Q: The target is molybdenum cofactor guanylyltransferase from Pseudomonadota.

Target sequence: MSLIIGLVLAGGAGRRMGGVDKGLQPWRGEPLACHVLRALQPQVSQLLVSANRHGETYASFGHPVLADPSGLAFAGPLAGMLAGLQAIPDDAWLLTAPCDSPQPPADLAARLLAATQPPGCDEPLPLAFAQAQREHPTHALLHARLREPLANYLASGGRAVLRWMREQPHGVARFSNEAAFANFNHLADLTS

Starting binder sequence: MRVREIELPRPFYLFGRPVDKIEIEKDDDQYVLRAFDMKDPDEYIEFYMTREQFERFLRELRRQ

Predicted structure:
Amino acid sequence: MSLIIGLVLAGGAGRRMGGVDKGLQPWRGEPLACHVLRALQPQVSQLLVSANRHGETYASFGHPVLADPSGLAFAGPLAGMLAGLQAIPDDAWLLTAPCDSPQPPADLAARLLAATQPPGCDEPLPLAFAQAQREHPTHALLHARLREPLANYLASGGRAVLRWMREQPHGVARFSNEAAFANFNHLADLTS
Amino acid sequence: MRVREIELPRPFYLFGRPVDKIEIEKDDDQYVLRAFDMKDPDEYIEFYMTREQFERFLRELRRQ
Repeated sequence: MSLIIGLVLAGGAGRRMGGVDKGLQPWRGEPLACHVLRALQPQVSQLLVSANRHGETYASFGHPVLADPSGLAFAGPLAGMLAGLQAIPDDAWLLTAPCDSPQPPADLAARLLAATQPPGCDEPLPLAFAQAQREHPTHALLHARLREPLANYLASGGRAVLRWMREQPHGVARFSNEAAFANFNHLADLTS
Repeated sequence: MRVREIELPRPFYLFGRPVDKIEIEKDDDQYVLRAFDMKDPDEYIEFYMTREQFERFLRELRRQ
């Protein structure tokens, strides 16, 4: 079986919530990031958190915390993904999910892994991402071999998640339930 | 963008999911294979492959 390590992306600046750390906002009695960690835990071998702020608080959730690589702090989700890829073994996969989508599908890892393995091909595609009604590229599965291509893209000034992902051979897993990918972008979203 | 549908005379399985329809598209240098879940056509998997990867898929399909 493939080694899959999960990464919760919590490195954003929180501009839509007035600069607050979104992953730490309570929802249904627990921080948003905790909901994502719990949903991913049965799907992966190990969990990591990508965060640039409040590292001690995130570490208290029981998983290692990674800052963005040097010079890339707050450079977007791809910086957190690179930090995660740098922290996993060369033959492992990184499963990512954003902290502001607290109910990721229970079969996210399985569906994305299937999307990297076209029938009849021995070598898997290096990445896959989720789609429902629209693309959700921060719900993604990335092979460790993407470490160098991603570092090069970021070093060139590239920041566009979906553009970078579409430049590689890749898979897309279409889910019927858009609500599983709903983002909690504003404080009002947290009262539901 | 050109789509060719292939309905399968019997379903095959991708990771435990039965697939009864495949769409094939060619868009410039990308080859897209779309495999539809027999029970829920809104759930599917797309593979965006190189020509070499797609030709390997075709050879395996012919051997079955």

A: Every structure and binding effect here is a computer prediction, not a measurement.

Q: What does the first replacement, E to K at position 43 of the binder, do?

A: E43, in a loop, forms a salt bridge with target R111, rests against F175 and S176, and hydrogen bonds to S176. Lysine is predicted to impair binding. The complex cannot be modelled reliably, so the new contacts are unknown, though repulsion from R111 is a plausible cause.

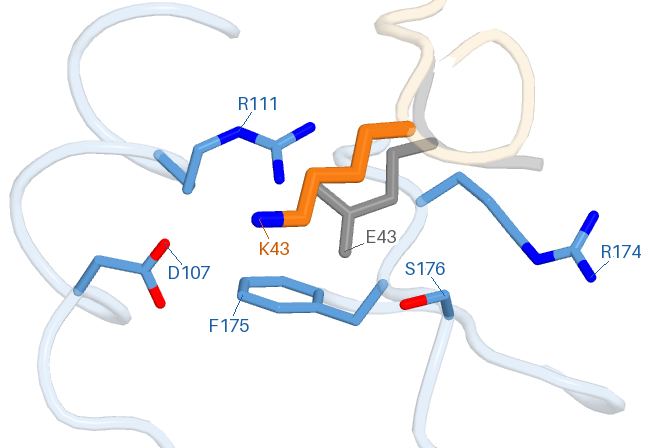
E to K at position 43 near target R111, F175 and S176, with the old side chain gray, the new one orange and target residues blue. Each close-up shows one of several predicted models, with close polar atoms joined by dashes; the description keeps to bonds found in a majority of the models.

Q: What about F to G at position 15 of the starting design?

A: This loop phenylalanine lies against target A114 and Q117. With glycine, the design is predicted to bind much more tightly and becomes the best design so far. G15 only grazes A114, but binder E43 gains a hydrogen bond to the backbone of target S176, and binder I45 reaches A173. Binder R56 leaves target C121. Removing the ring may let the binder settle more comfortably.

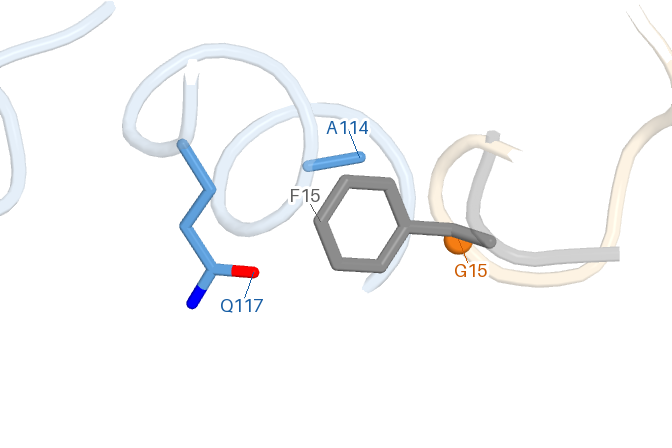
F to G at position 15, with target A114 and Q117.

Q: Keeping G15, what happens with E to G at position 43?

A: E43 holds target R111, F175 and S176, now including the S176 backbone. The replacement is expected to hurt badly. Glycine merely brushes target R174, and binder I45 loses target A173. The loop probably loses an anchor along with its salt bridge and hydrogen bonds.

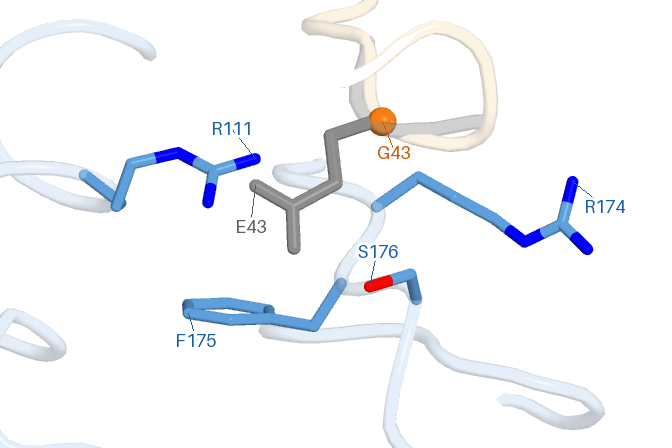
E to G at position 43, with target R111, R174, F175 and S176.

Q: And I to V at position 45?

A: I45 sits on a strand, touching target A114, A115 and A173. The valine version is predicted to bind more weakly than the best design so far. Only the A115 contact survives, suggesting that valine, one carbon smaller, cannot span this patch of alanines.

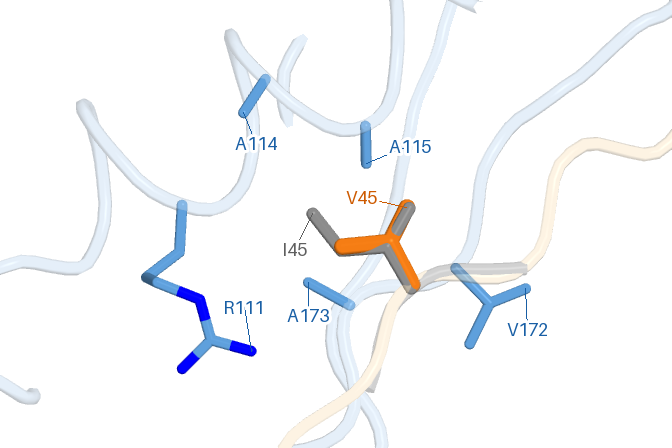
I to V at position 45, with target A114, A115 and A173.

Q: How does R to D at position 17 fare?

A: In the best design so far, this strand arginine forms a salt bridge with target D107 and leans on R111 despite their shared charge. Aspartate is predicted to impair binding severely. It makes no lasting target contact, although binder D40 gains a hydrogen bond to target S176. It is probably too short to pair with R111, and D107 may repel it.

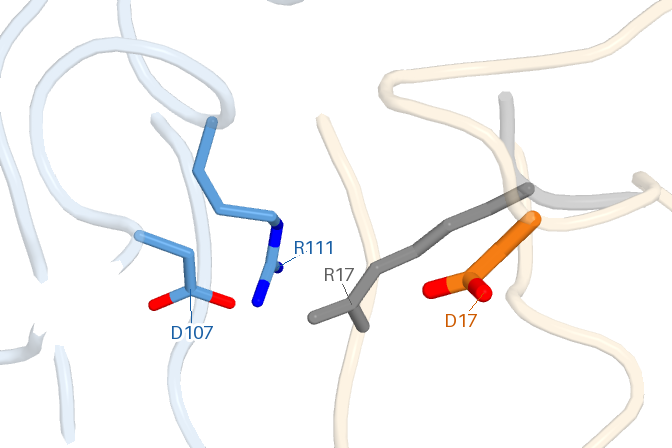
R to D at position 17, with target D107 and R111.

Q: What does E to R at position 43 do?

A: It removes the glutamate that links target R111, F175 and S176, and is expected to hurt. R43 forms a salt bridge with target D107 and lies against the like-charged R111, while binder R17 loses those same contacts. The new arginine seems to displace R17, leaving nothing to do the glutamate's job.

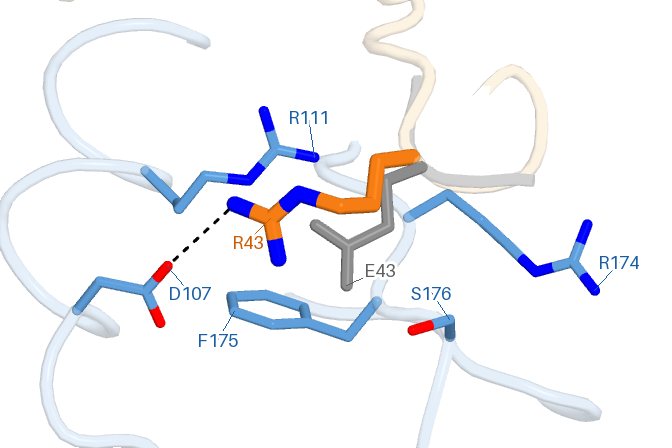
E to R at position 43, with target D107, R111, F175 and S176.

Q: What comes of F to W at position 47?

A: F47 projects from a strand among target A115, Q117, P118, P119 and L125. With tryptophan, the design is predicted to bind more weakly. W47 keeps those neighbors and hydrogen bonds to the backbone of target A114 and A115, while binder D40 and Y44 gain hydrogen bonds too. However, binder F12 and M49 lose target P119 and P118, respectively. The larger ring may push them off the prolines, costing more than the new bonds return.

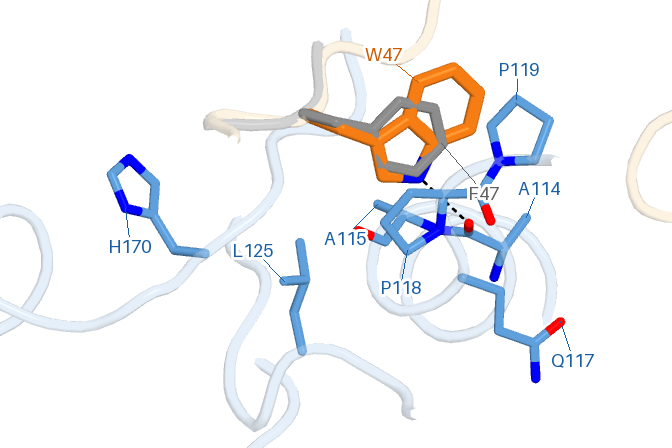
F to W at position 47, with target A114, A115, P118 and P119.

Q: How about G to L at position 15?

A: G15 has only a glancing contact with target A114. Leucine is expected to hurt considerably. It reaches target A110 and A114, but binder R17 loses its D107 salt bridge and its packing against R111. As with phenylalanine, bulk here appears to interfere with more useful contacts nearby.

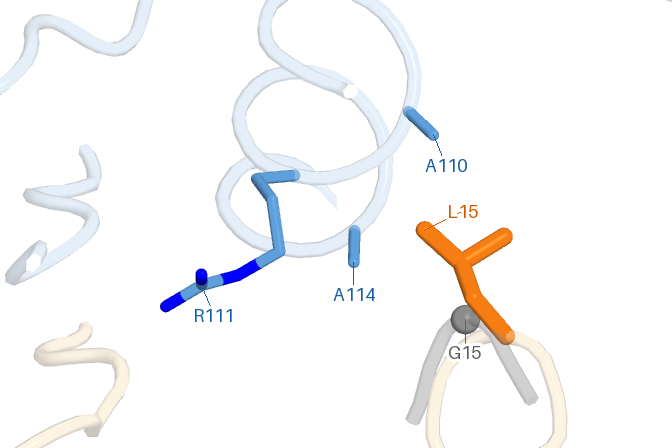
G to L at position 15, with target A110, R111 and A114.

Q: This round brings R to E at position 17. What follows?

A: R17 pairs with target D107 and lies alongside R111. The glutamate version is predicted to bind far more weakly than the best design so far. Like aspartate, it finds no stable partner. Extra length does not rescue an acid here, which points to the value of a positive charge facing D107.

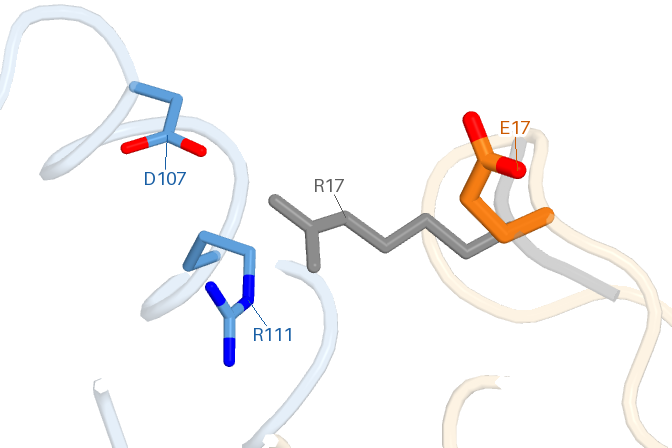
R to E at position 17, with target D107 and R111.

Q: And Y to M at position 48?

A: Y48, on a strand, shares a backbone hydrogen bond with target H170 and covers H170 and V172. Methionine is predicted to impair binding. Both H170 interactions persist, and binder Y44 gains a backbone hydrogen bond to target R111, but the V172 contact disappears. A broad ring probably covers this surface better than a narrow, flexible chain.

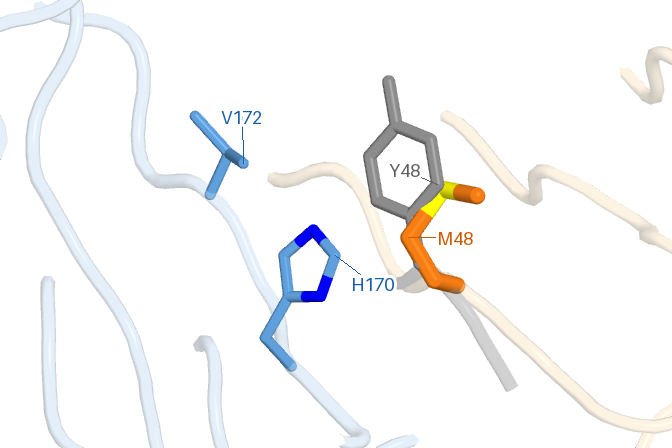
Y to M at position 48, with target H170 and V172.

Q: What about its neighbor, M to G at position 49?

A: M49 rests on target P118 from the same strand. This replacement is expected to hurt a great deal. Glycine keeps no steady hold on the target, and binder L33 also comes away from target P119. Hydrophobic cover for the prolines likely matters, and glycine may loosen the strand as well.

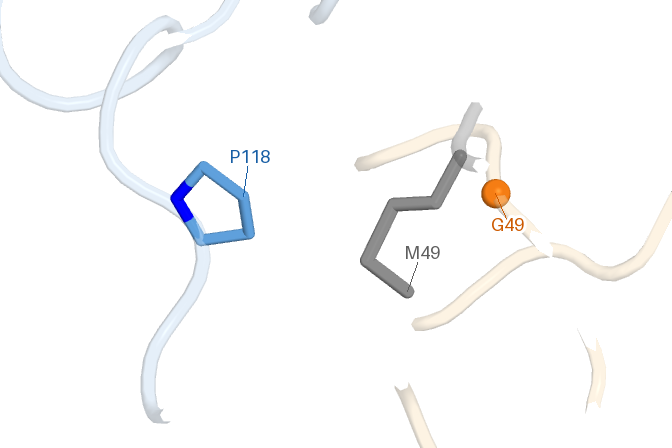
M to G at position 49, with target P118.

Q: How does E to Y at position 43 compare with the best design so far?

A: There, E43 still has its salt bridge to target R111 and its contacts with F175 and S176. Tyrosine is predicted to impair binding sharply. It hydrogen bonds to target D107 and R111 and touches R111 and F175, but gives up the salt bridge and S176. Binder R17 also loses its D107 pairing and R111 packing. Glutamate seems to suit this spot by engaging both R111 and S176 while leaving room for R17.

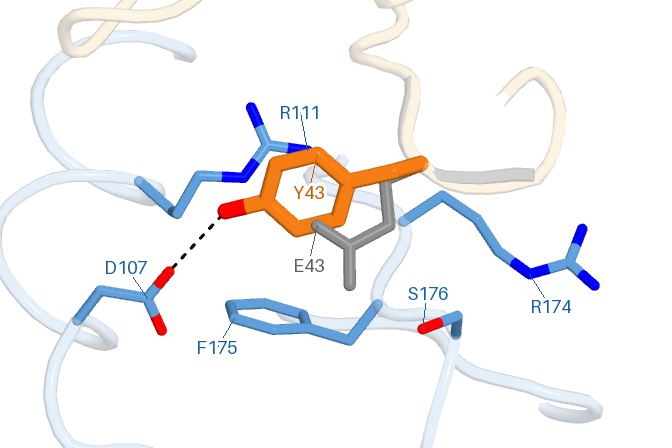
E to Y at position 43, with target D107, R111, F175 and S176.

Q: What happens with F to L at position 57?

A: F57, in the binder's helix, sits against target P119. Predicted binding is essentially unchanged, and the best design so far keeps phenylalanine. Leucine only skims target P118 and P119. Binder L33 and Q53 lose target P119 and C121, respectively, while binder Y44 gains a backbone hydrogen bond to R111. These changes may offset one another, or each may matter little.

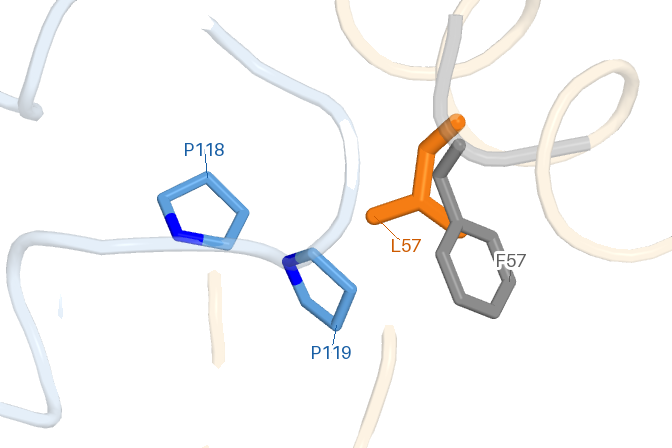
F to L at position 57, with target P118 and P119.

Q: And E to F at position 60?

A: E60, in the same helix, hardly reaches target G120. Phenylalanine is predicted to improve binding, making this the best design so far. The ring lies against target P119 and G120, although binder L33 loses P119. A flat, nonpolar face probably suits this proline and glycine loop better than a carboxylate does.

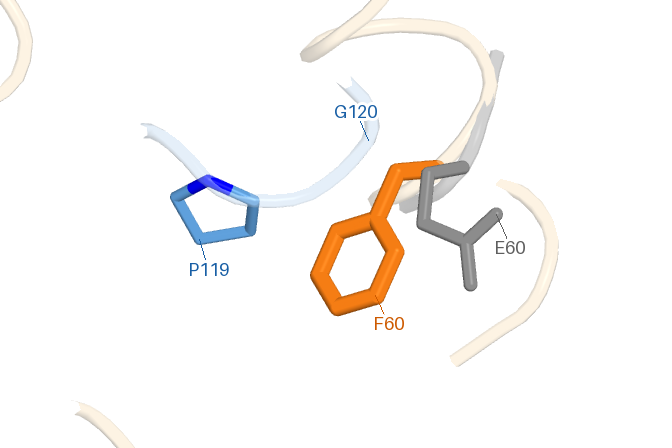
E to F at position 60, with target P119 and G120.

Q: With G15 and F60 in place, what does D to P at position 42 do?

A: D42, in a loop, makes a backbone hydrogen bond to target R174. The proline version is predicted to bind much more weakly. P42 has no persistent target contact, and binder L14 loses target P119, though binder R56 regains C121. Proline's rigid backbone may distort the loop leading into the strand that pairs with the target.

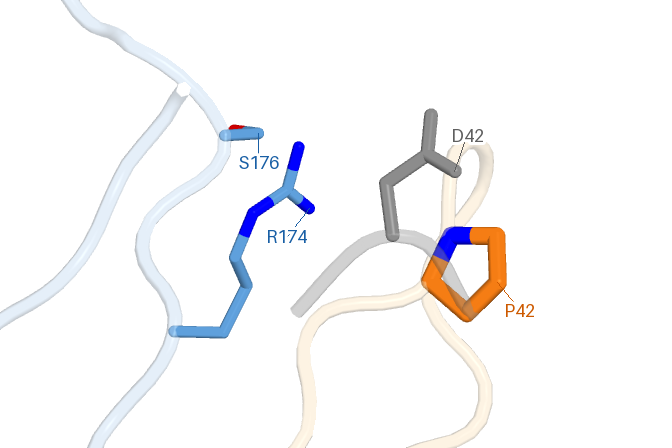
D to P at position 42, with target R174 and S176.

Q: Which design is best overall?

A: The one carrying F to G at position 15 and E to F at position 60. It is predicted to bind far more tightly than the starting design, and its interface is modelled with confidence.

Final binder sequence: MRVREIELPRPFYLGGRPVDKIEIEKDDDQYVLRAFDMKDPDEYIEFYMTREQFERFLRFLRRQ

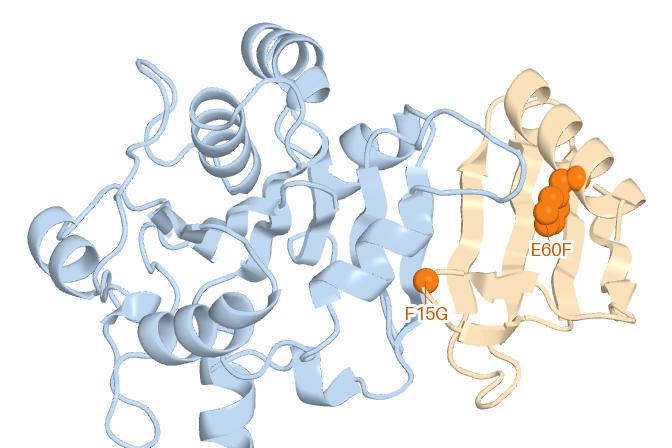
The whole final complex, with the target pale blue, the binder pale orange and the replacements at positions 15 and 60 as orange spheres.

Q: What does this target want from a binder?

A: The predictions favor a strand whose Y44, E46 and Y48 pair backbone to backbone with target R174, V172 and H170. Along it, side chains need the right size: isoleucine at 45 for the target's alanines, phenylalanine at 47 and methionine at 49 beside its prolines, and tyrosine at 48 over H170 and V172.

They also favor complementary charges, with binder E43 facing target R111 and S176, and binder R17 facing target D107. Glycine at 15 appears to leave useful room, and phenylalanine at 60 covers target P119 and G120. Position 57 accepts either phenylalanine or leucine.

The predictions argue against bulk at 15, acids at 17, proline at 42, giving up glutamate at 43, tryptophan at 47, and smaller side chains at 45, 48 or 49. An added contact is not expected to help if it displaces a more useful one nearby.